# A nanobody against a barstar-domain protein

A helical aspartate on the target sits among the side chains and backbone of the nanobody's CDR2 loop. The target is a barstar (barnase inhibitor) domain-containing protein from Planctomycetia, possibly shown as just one domain. Nothing here is measured: structures and effects on binding are all computed.

Target: MDRTTFEINGNSFQDFAGFVAEFNREFVTHVGGKWNGNLDAFNDYLSWTNAHSIIRWSNSAKSRNDLGHDAMADWLSDNLQKCHPSNRPSVHSRLDNAKNKNGPTLFDTLVEIMQMNAEYVTLQLA

Starting nanobody: QVQLVESGGGLVQPGGSLRLSCAASGFTFSIASMGWFRQDPGKEREFVAALRAFSGSTAYADSVKGRFTISRDNAKNTLYLQMNNPKPEDTAVYYCARYRPSRSLDSIANYGYWGQGTQVTVSS

A model of the two together, with the target as the first chain:
């Protein structure tokens, strides 16, 4: 296998749009995708590796601050407009929590998605 | 440990309705895409419906489109299948499953965790 470690540098971005650009450049392009920030697609792309891989997220303490509850609320607000009507109450509940600085941040959500994909990737926070 | 426990199955009349539930535990339900499958005696397990965790996008087998609705309640860690206007051909054991990220929602190979199933019988 040619590449088994992918570097994500928290110093290279300061918001979710920046993370999307960094993750595209460092990971998604290498597995044959193009990512626009859709978290369902993020989840799928983690499985597209040829072999079990390591994602090393350096300066992740900065990313934890950059991708906080405000970032989560922004993402959920956009998702609420796009989700199937039968699931809108669930999205609205998560949005209310994020607005009140409760529940998982966007950073927490990205990390949890990666950890649920342990079959494909090992996440290293540095 | 991941657990998926289906309930709500039973006997239903054609043209009636039935709602299946799937109680999930052992993982963060709100970030998992989920599906329903079913199996007739003597046949392979087949796709019924799936629901994406974040977008809420759905996929349905052609045989159930317009009659069945998949939904979820993240506060209750529960996935649902609303079965309206069931037909005798809908008789099967119904399984709840957690999607294993891949490329499509409708392939049985892309589901890594399964419940034990609940029987639905539509009287003829």
């Amino acid at each position: 296998m040619d590449r088994t470690t992918f570097e994500i540098n928290g110093n290279s971005f300061q918001d979710f749009a920046g993370f999307v650009a960094e993750f595209n450049r460092e990971f998604v392009t290498h597995v044959g995708g193009k990512w626009n920030g859709n978290l369902d697609a993020f989840n799928d792309y983690l499985s597209w590796t040829n072999a079990h891989s390591i994602i090393r997220w350096s300066n992740s303490a900065k990313s934890r601050n950059d991708l906080g509850h405000d970032a989560m609320a922004d993402w959920l607000s956009d998702n609420l407009q796009k989700c199937h009507p039968s699931n809108r109450p669930s999205v609205h509940s998560r949005l209310d929590n994020a607005k009140n600085k409760n529940g998982p941040t966007l950073f927490d959500t990205l990390v949890e998605i990666m950890q649920m994909n342990a079959e494909y990737v090992t996440l290293q926070l540095a | 440990q991941v657990q998926l426990v289906e309930s709500g199955g039973g006997l239903v009349q054609p043209g009636g309705s039935l709602r299946l539930s799937c109680a999930a535990s052992g993982f963060t339900f709100s970030i998992a895409s989920m599906g329903w499958f079913r199996q007739d005696p003597g046949k392979e397990r087949e796709f019924v419906a799936a629901l994406r965790a974040f977008s809420g996008s759905t996929a349905y087998a052609d045989s159930v489109k317009g009659r069945f609705t998949i939904s979820r309640d993240n506060a209750k860690n529960t996935l649902y299948l609303q079965m309206n206007n069931p037909k005798p051909e809908d008789t099967a054991v119904y399984y709840c499953a957690r999607y294993r990220p891949s490329r499509s929602l409708d392939s049985i190979a892309n589901y890594g965790y399964w419940g034990q199933g609940t029987q639905v019988t539509v009287s003829s």

Numbering runs sequentially along each chain, without an antibody scheme. The aspartate is target D40. Mutations are always in the binder, and each variant is compared with the baseline, the best design so far.

## L51→F

L51 in CDR2 rests against target N87. The variant scores below the baseline. Phenylalanine touches the same residue, and hydrogen bonds appear nearby, so the contacts do not explain the drop. Leucine stays.

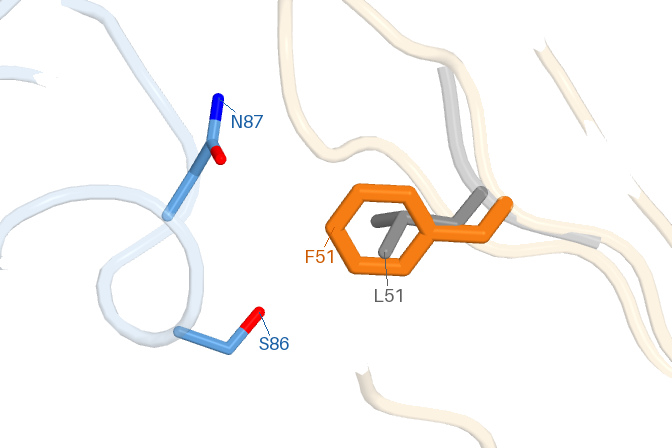
L51→F beside target S86 and N87, with the old side chain gray, the new one orange and target residues blue. Here and below, any dashes link polar atoms that lie close in one sampled model; the description keeps to bonds found in a majority of the models.

## P101→S

P101 in CDR3 lies against target N43, and its backbone hydrogen-bonds to target S47. The mutation is expected to enhance affinity and enters the baseline. Serine hydrogen-bonds to target N43 and N117 and contacts S47 and Y120. A small residue free of proline's ring may settle more easily against these polar helices.

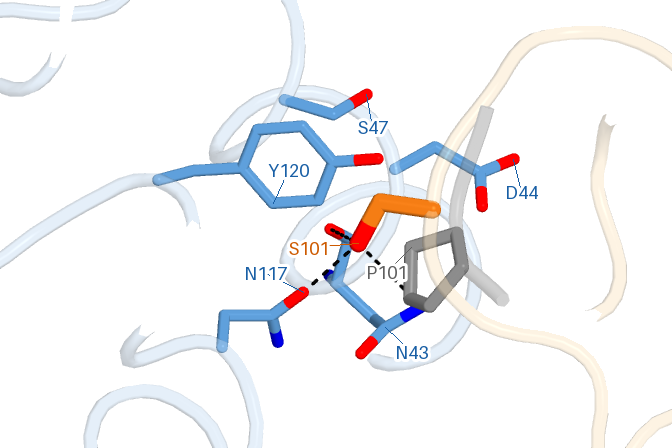
P101→S with target N43, D44, S47, N117 and Y120.

## G56→Y + S101→K

G56 in CDR2 grazes target H84 and N87, while S101 bonds to target N43 and N117. The pair is predicted to be severely damaging and is dropped. Tyrosine gains contacts with target C83, N87, S90 and V91, but CDR2 loses backbone bonds, and lysine gives up serine's hydrogen bonds. Bulk at either position could be responsible.

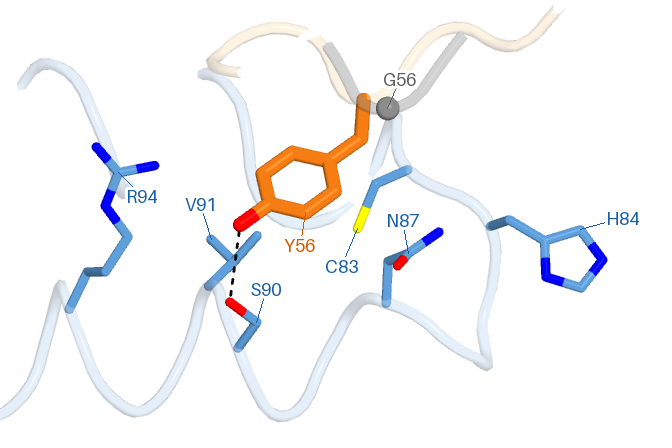
G56→Y with target C83, H84, N87, S90, V91 and R94.

## R52→H

R52 in CDR2 leans on target D40 and forms a salt bridge with D44. Histidine is expected to reduce affinity, so arginine remains. The D40 contact survives but the bridge disappears, probably because histidine is shorter and mostly neutral.

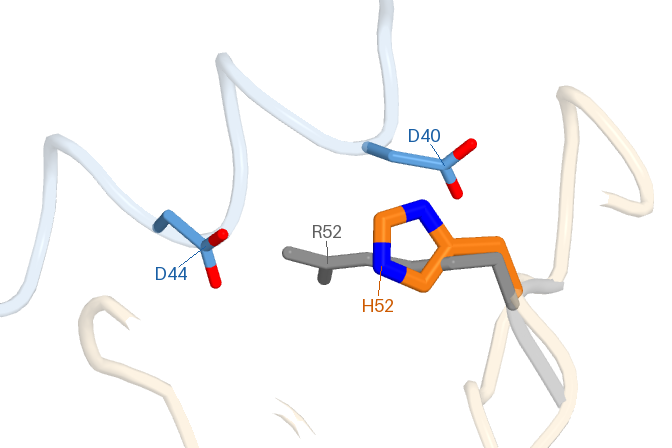
R52→H with target D40 and D44.

## G56→N

G56, in faint contact with target H84 and N87, is mutated alone. This variant ranks below the baseline. Asparagine hydrogen-bonds to target N87, but the backbone bonds from binder F54 to N87 and binder S55 to H84 vanish, as they do with tyrosine. A side chain here seems to disturb the loop, and glycine is kept.

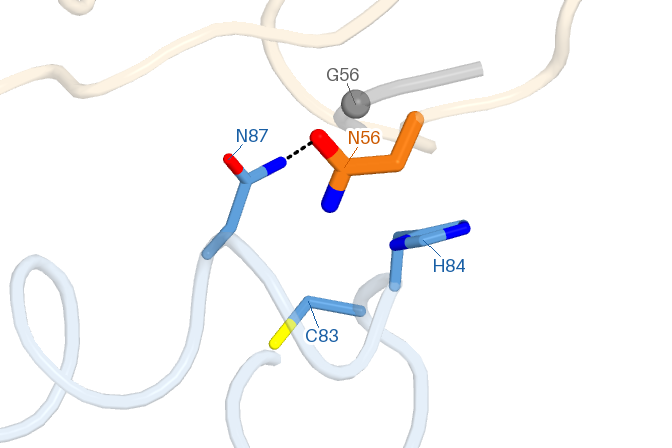
G56→N with target C83, H84 and N87.

## S104→N + G112→Q

Neither CDR3 residue touches the target consistently. The pair is predicted to be tolerated, without benefit, and is not adopted. The new amides find no lasting partners either, which likely explains the indifference.

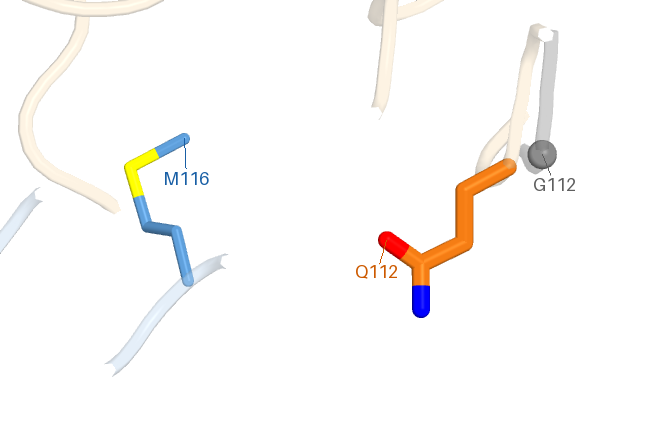
G112→Q near target M116.

## F54→R + R98→I

F54 in CDR2 nestles among target L39, D40, W75, T109 and I113, and R98 in CDR3 lies on target M116. The variant scores far below the baseline and is discarded. The complex cannot be placed reliably, so its contacts are unknown. Putting a charge into a largely hydrophobic pocket is a plausible cause, though R98→I may contribute.

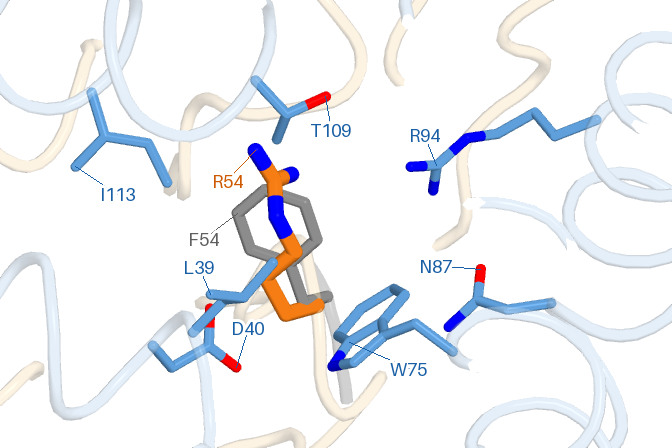
F54→R with target L39, D40, W75, N87, R94, T109 and I113.

## S30→R + S33→R

In CDR1, S30 brushes target R94 and S33 brushes target D40. Together the arginines are expected to reduce affinity sharply, and both serines stay. R30 forms a salt bridge with target E112 and R33 with D44, but binder T28 and Y99 lose their hydrogen bonds to those acids. R30 also approaches the positive target R94. Displaced partners and repulsion may outweigh the new bridges.

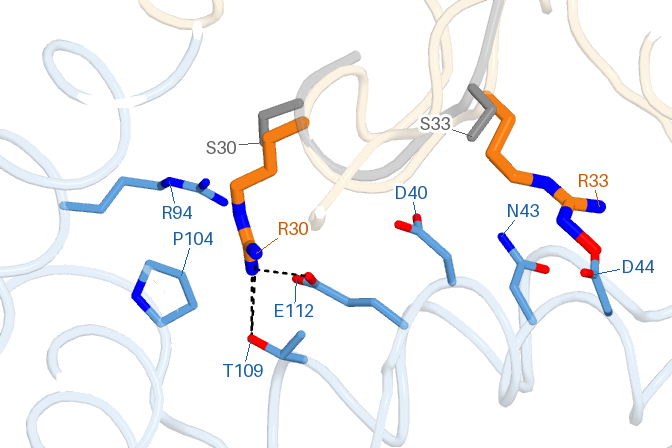
S30→R + S33→R with target D40, N43, D44, R94, P104, T109 and E112.

## R98→F + R103→I

These CDR3 arginines contact target M116 and W48, respectively. Replacing both is predicted to be highly damaging, and the baseline stands. The new residues keep the same partners, while binder Y99 stops packing against target D44. Losing positive charge against an acidic target may matter, but the contacts offer little explanation.

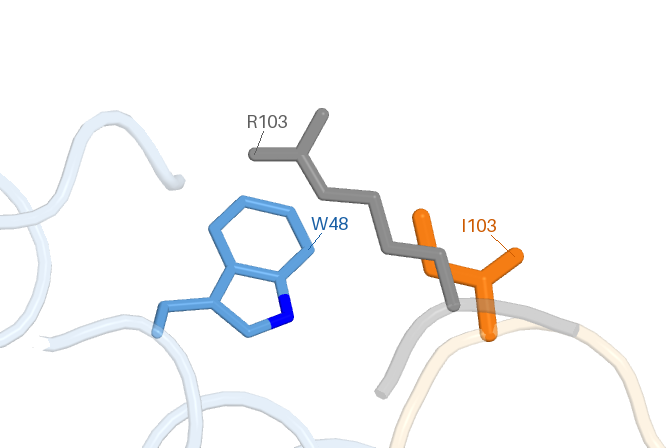
R103→I beside target W48.

## S55→G + S101→G

S55 in CDR2 bonds to target D40 through side chain and backbone, and to the H84 backbone. S101 bonds to target N43 and N117. The double mutation is predicted to be advantageous and becomes the baseline.

G55 keeps both backbone bonds, and new ones link binder G56 to target K82 and framework R72 to target S86. G101 only skims the target. Glycine may let the loops sit closer, repaying the lost side-chain bonds, though neither mutation can be credited alone.

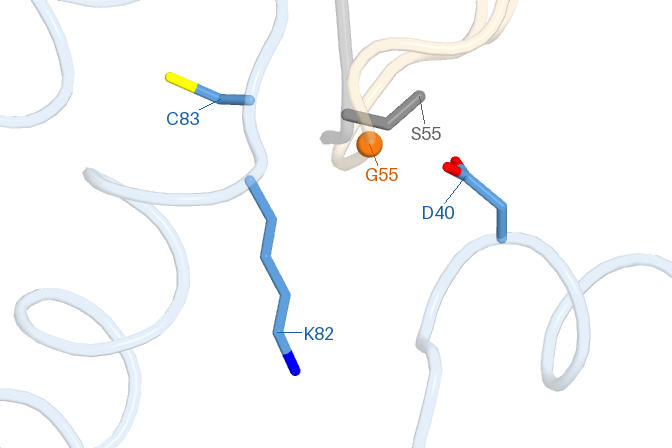
S55→G with target D40, K82 and C83.

## F54→M + G55→H

F54 occupies the pocket at target L39, W75 and I113, and the G55 backbone holds target D40 and H84. A large loss of affinity is predicted, so neither mutation is kept. Methionine misses I113. Histidine bonds to target N38 and N79, but the backbone links to K82 and S86 go. Poorer pocket filling, a shifted loop or both could be the cause.

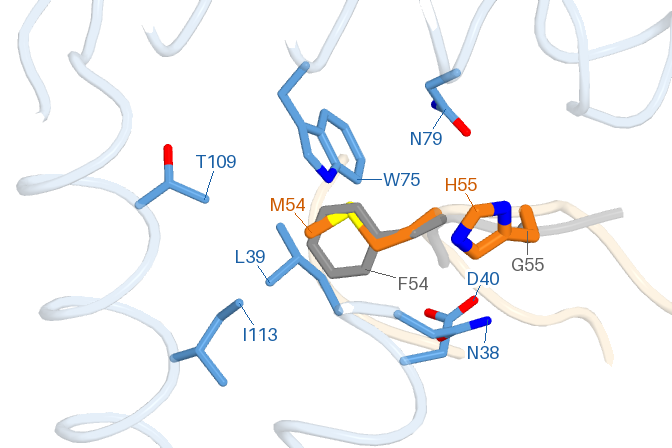
F54→M + G55→H with target N38, L39, D40, W75, N79, T109 and I113.

## A53→Y

The backbone of A53 in CDR2 bonds to target D40 and N87. Tyrosine scores well below the baseline, by a large margin, and alanine remains. The new side chain reaches target R94, but the D40 bond is lost, along with the loop's backbone bonds to K82 and H84. The ring probably pushes CDR2 out of position.

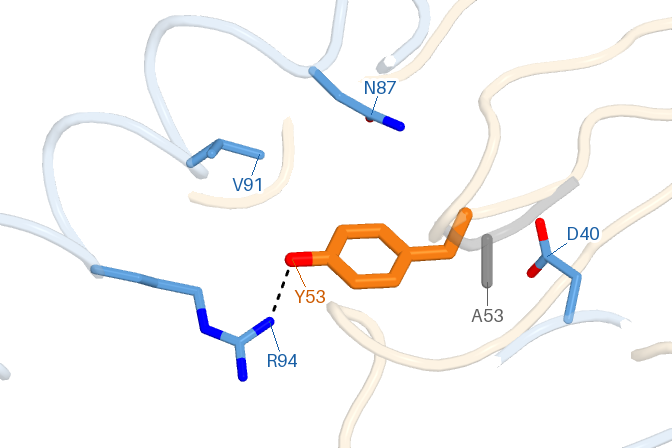
A53→Y with target D40, N87, V91 and R94.

## T28→R

T28 in CDR1 touches and hydrogen-bonds to target E112. Arginine is expected to reduce affinity and is not retained. It forms a salt bridge with E112 and bonds to target T109, yet comes close to target R94. As with R30, repulsion may cancel the gain.

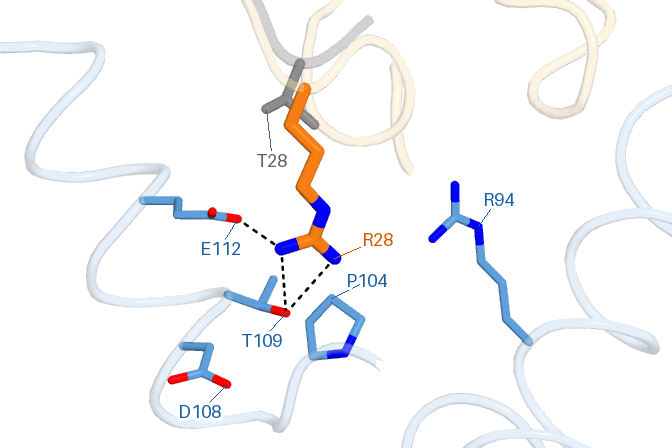
T28→R with target R94, P104, D108, T109 and E112.

## T58→V

T58 in CDR2 makes only glancing contact with target H84. The variant scores level with the baseline, which keeps threonine. Valine, similar in shape, rests more firmly on H84, but this peripheral contact appears to count for little.

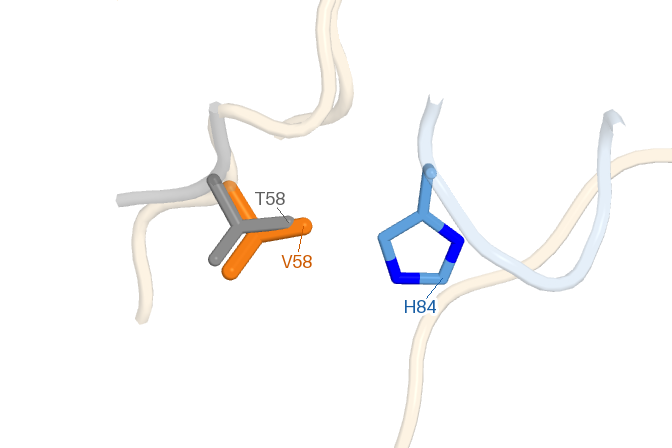
T58→V beside target H84.

## R52→I + G55→R

R52 supplies the salt bridge to target D44, and G55 makes backbone bonds to target D40 and H84. The combination is predicted to be very damaging and is set aside. R55 preserves those bonds without replacing the bridge that isoleucine loses, and binder A53 releases D40. This fits the histidine result at position 52, although bulk at 55 may add to the cost.

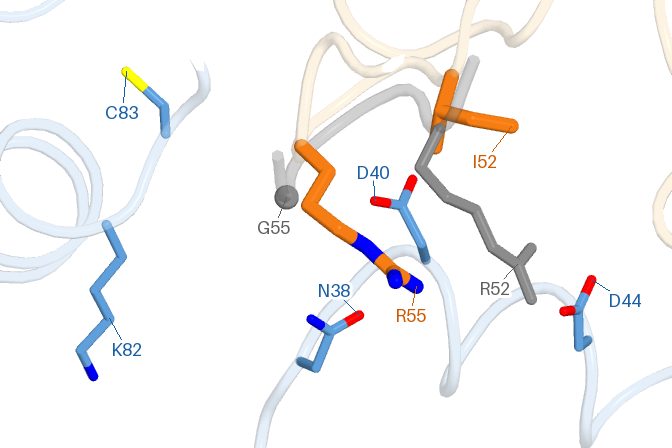
R52→I + G55→R with target N38, D40, D44, K82 and C83.

## R103→F

R103 lies against target W48. Phenylalanine is predicted to be tolerated but no better, so the baseline is unchanged. The ring contacts target A41, D44, Y45 and W48, perhaps making up for the lost charge. Arginine is apparently dispensable here.

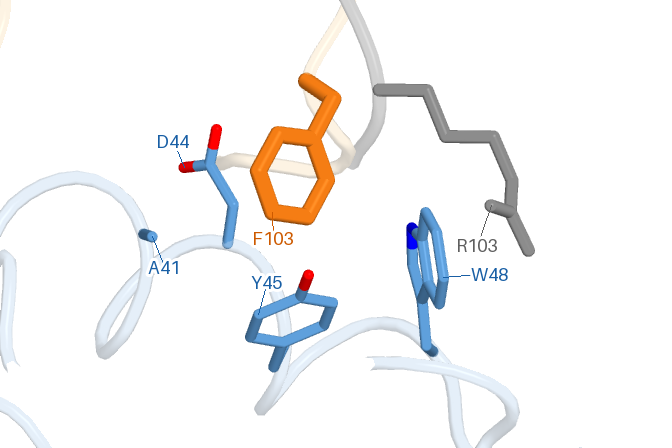
R103→F with target A41, D44, Y45 and W48.

## I31→T + R100→M

I31 in CDR1 covers target E112, I113 and M116, while R100 in CDR3 forms a salt bridge with target E119. The pair is expected to reduce affinity and is left out. Both replacements make only faint contact. Either the lost hydrophobic packing or the lost bridge could account for the decline.

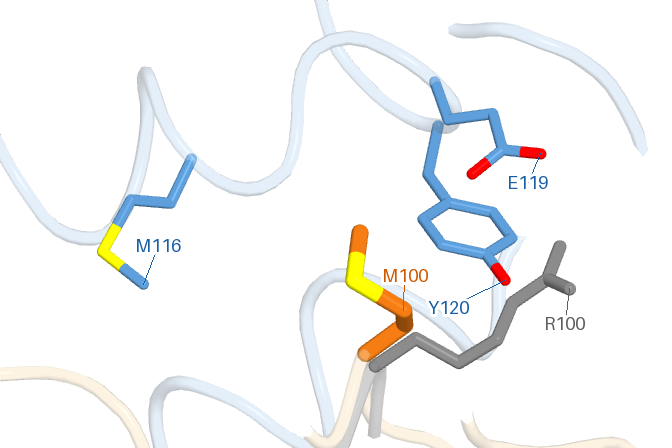
R100→M with target M116, E119 and Y120.

## What this target wants

The best design carries S55→G + P101→G and scores far above the start, with a confidently predicted interface.

Final nanobody: QVQLVESGGGLVQPGGSLRLSCAASGFTFSIASMGWFRQDPGKEREFVAALRAFGGSTAYADSVKGRFTISRDNAKNTLYLQMNNPKPEDTAVYYCARYRGSRSLDSIANYGYWGQGTQVTVSS

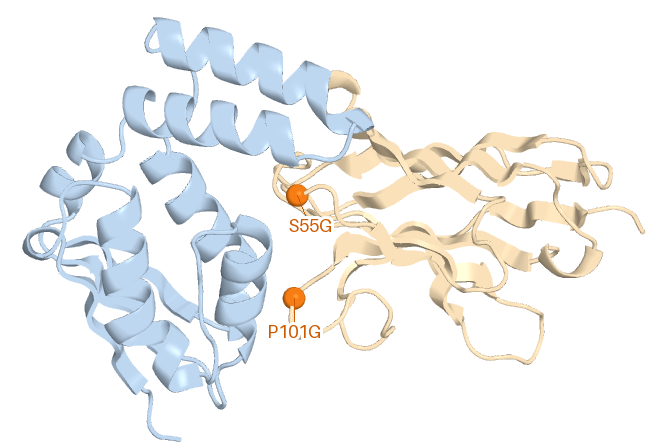
The final complex, with the target pale blue, the binder pale orange and the mutated positions as orange spheres.

The predictions favor a compact CDR2 whose backbone bonds to target D40, N79, K82, H84 and N87. Binder position 53 should stay small, 56 suits glycine, and glycines at 55 and 101 do best as a pair. Arginine at 52 supplies the salt bridge to target D44.

With less certainty, because they change only in pairs, the predictions favor aromatic F54 in the target's L39/W75/I113 pocket, hydrophobic I31 and the long R98 against target M116, and positive R100 opposite target E119. Binder T28 and Y99 provide hydrogen bonds to target E112 and D44, while positions 58, 103, 104 and 112 allow some variation.

Avoid added bulk in CDR2, arginines near target R94, and new side-chain contacts that come at the expense of the loop's backbone bonds.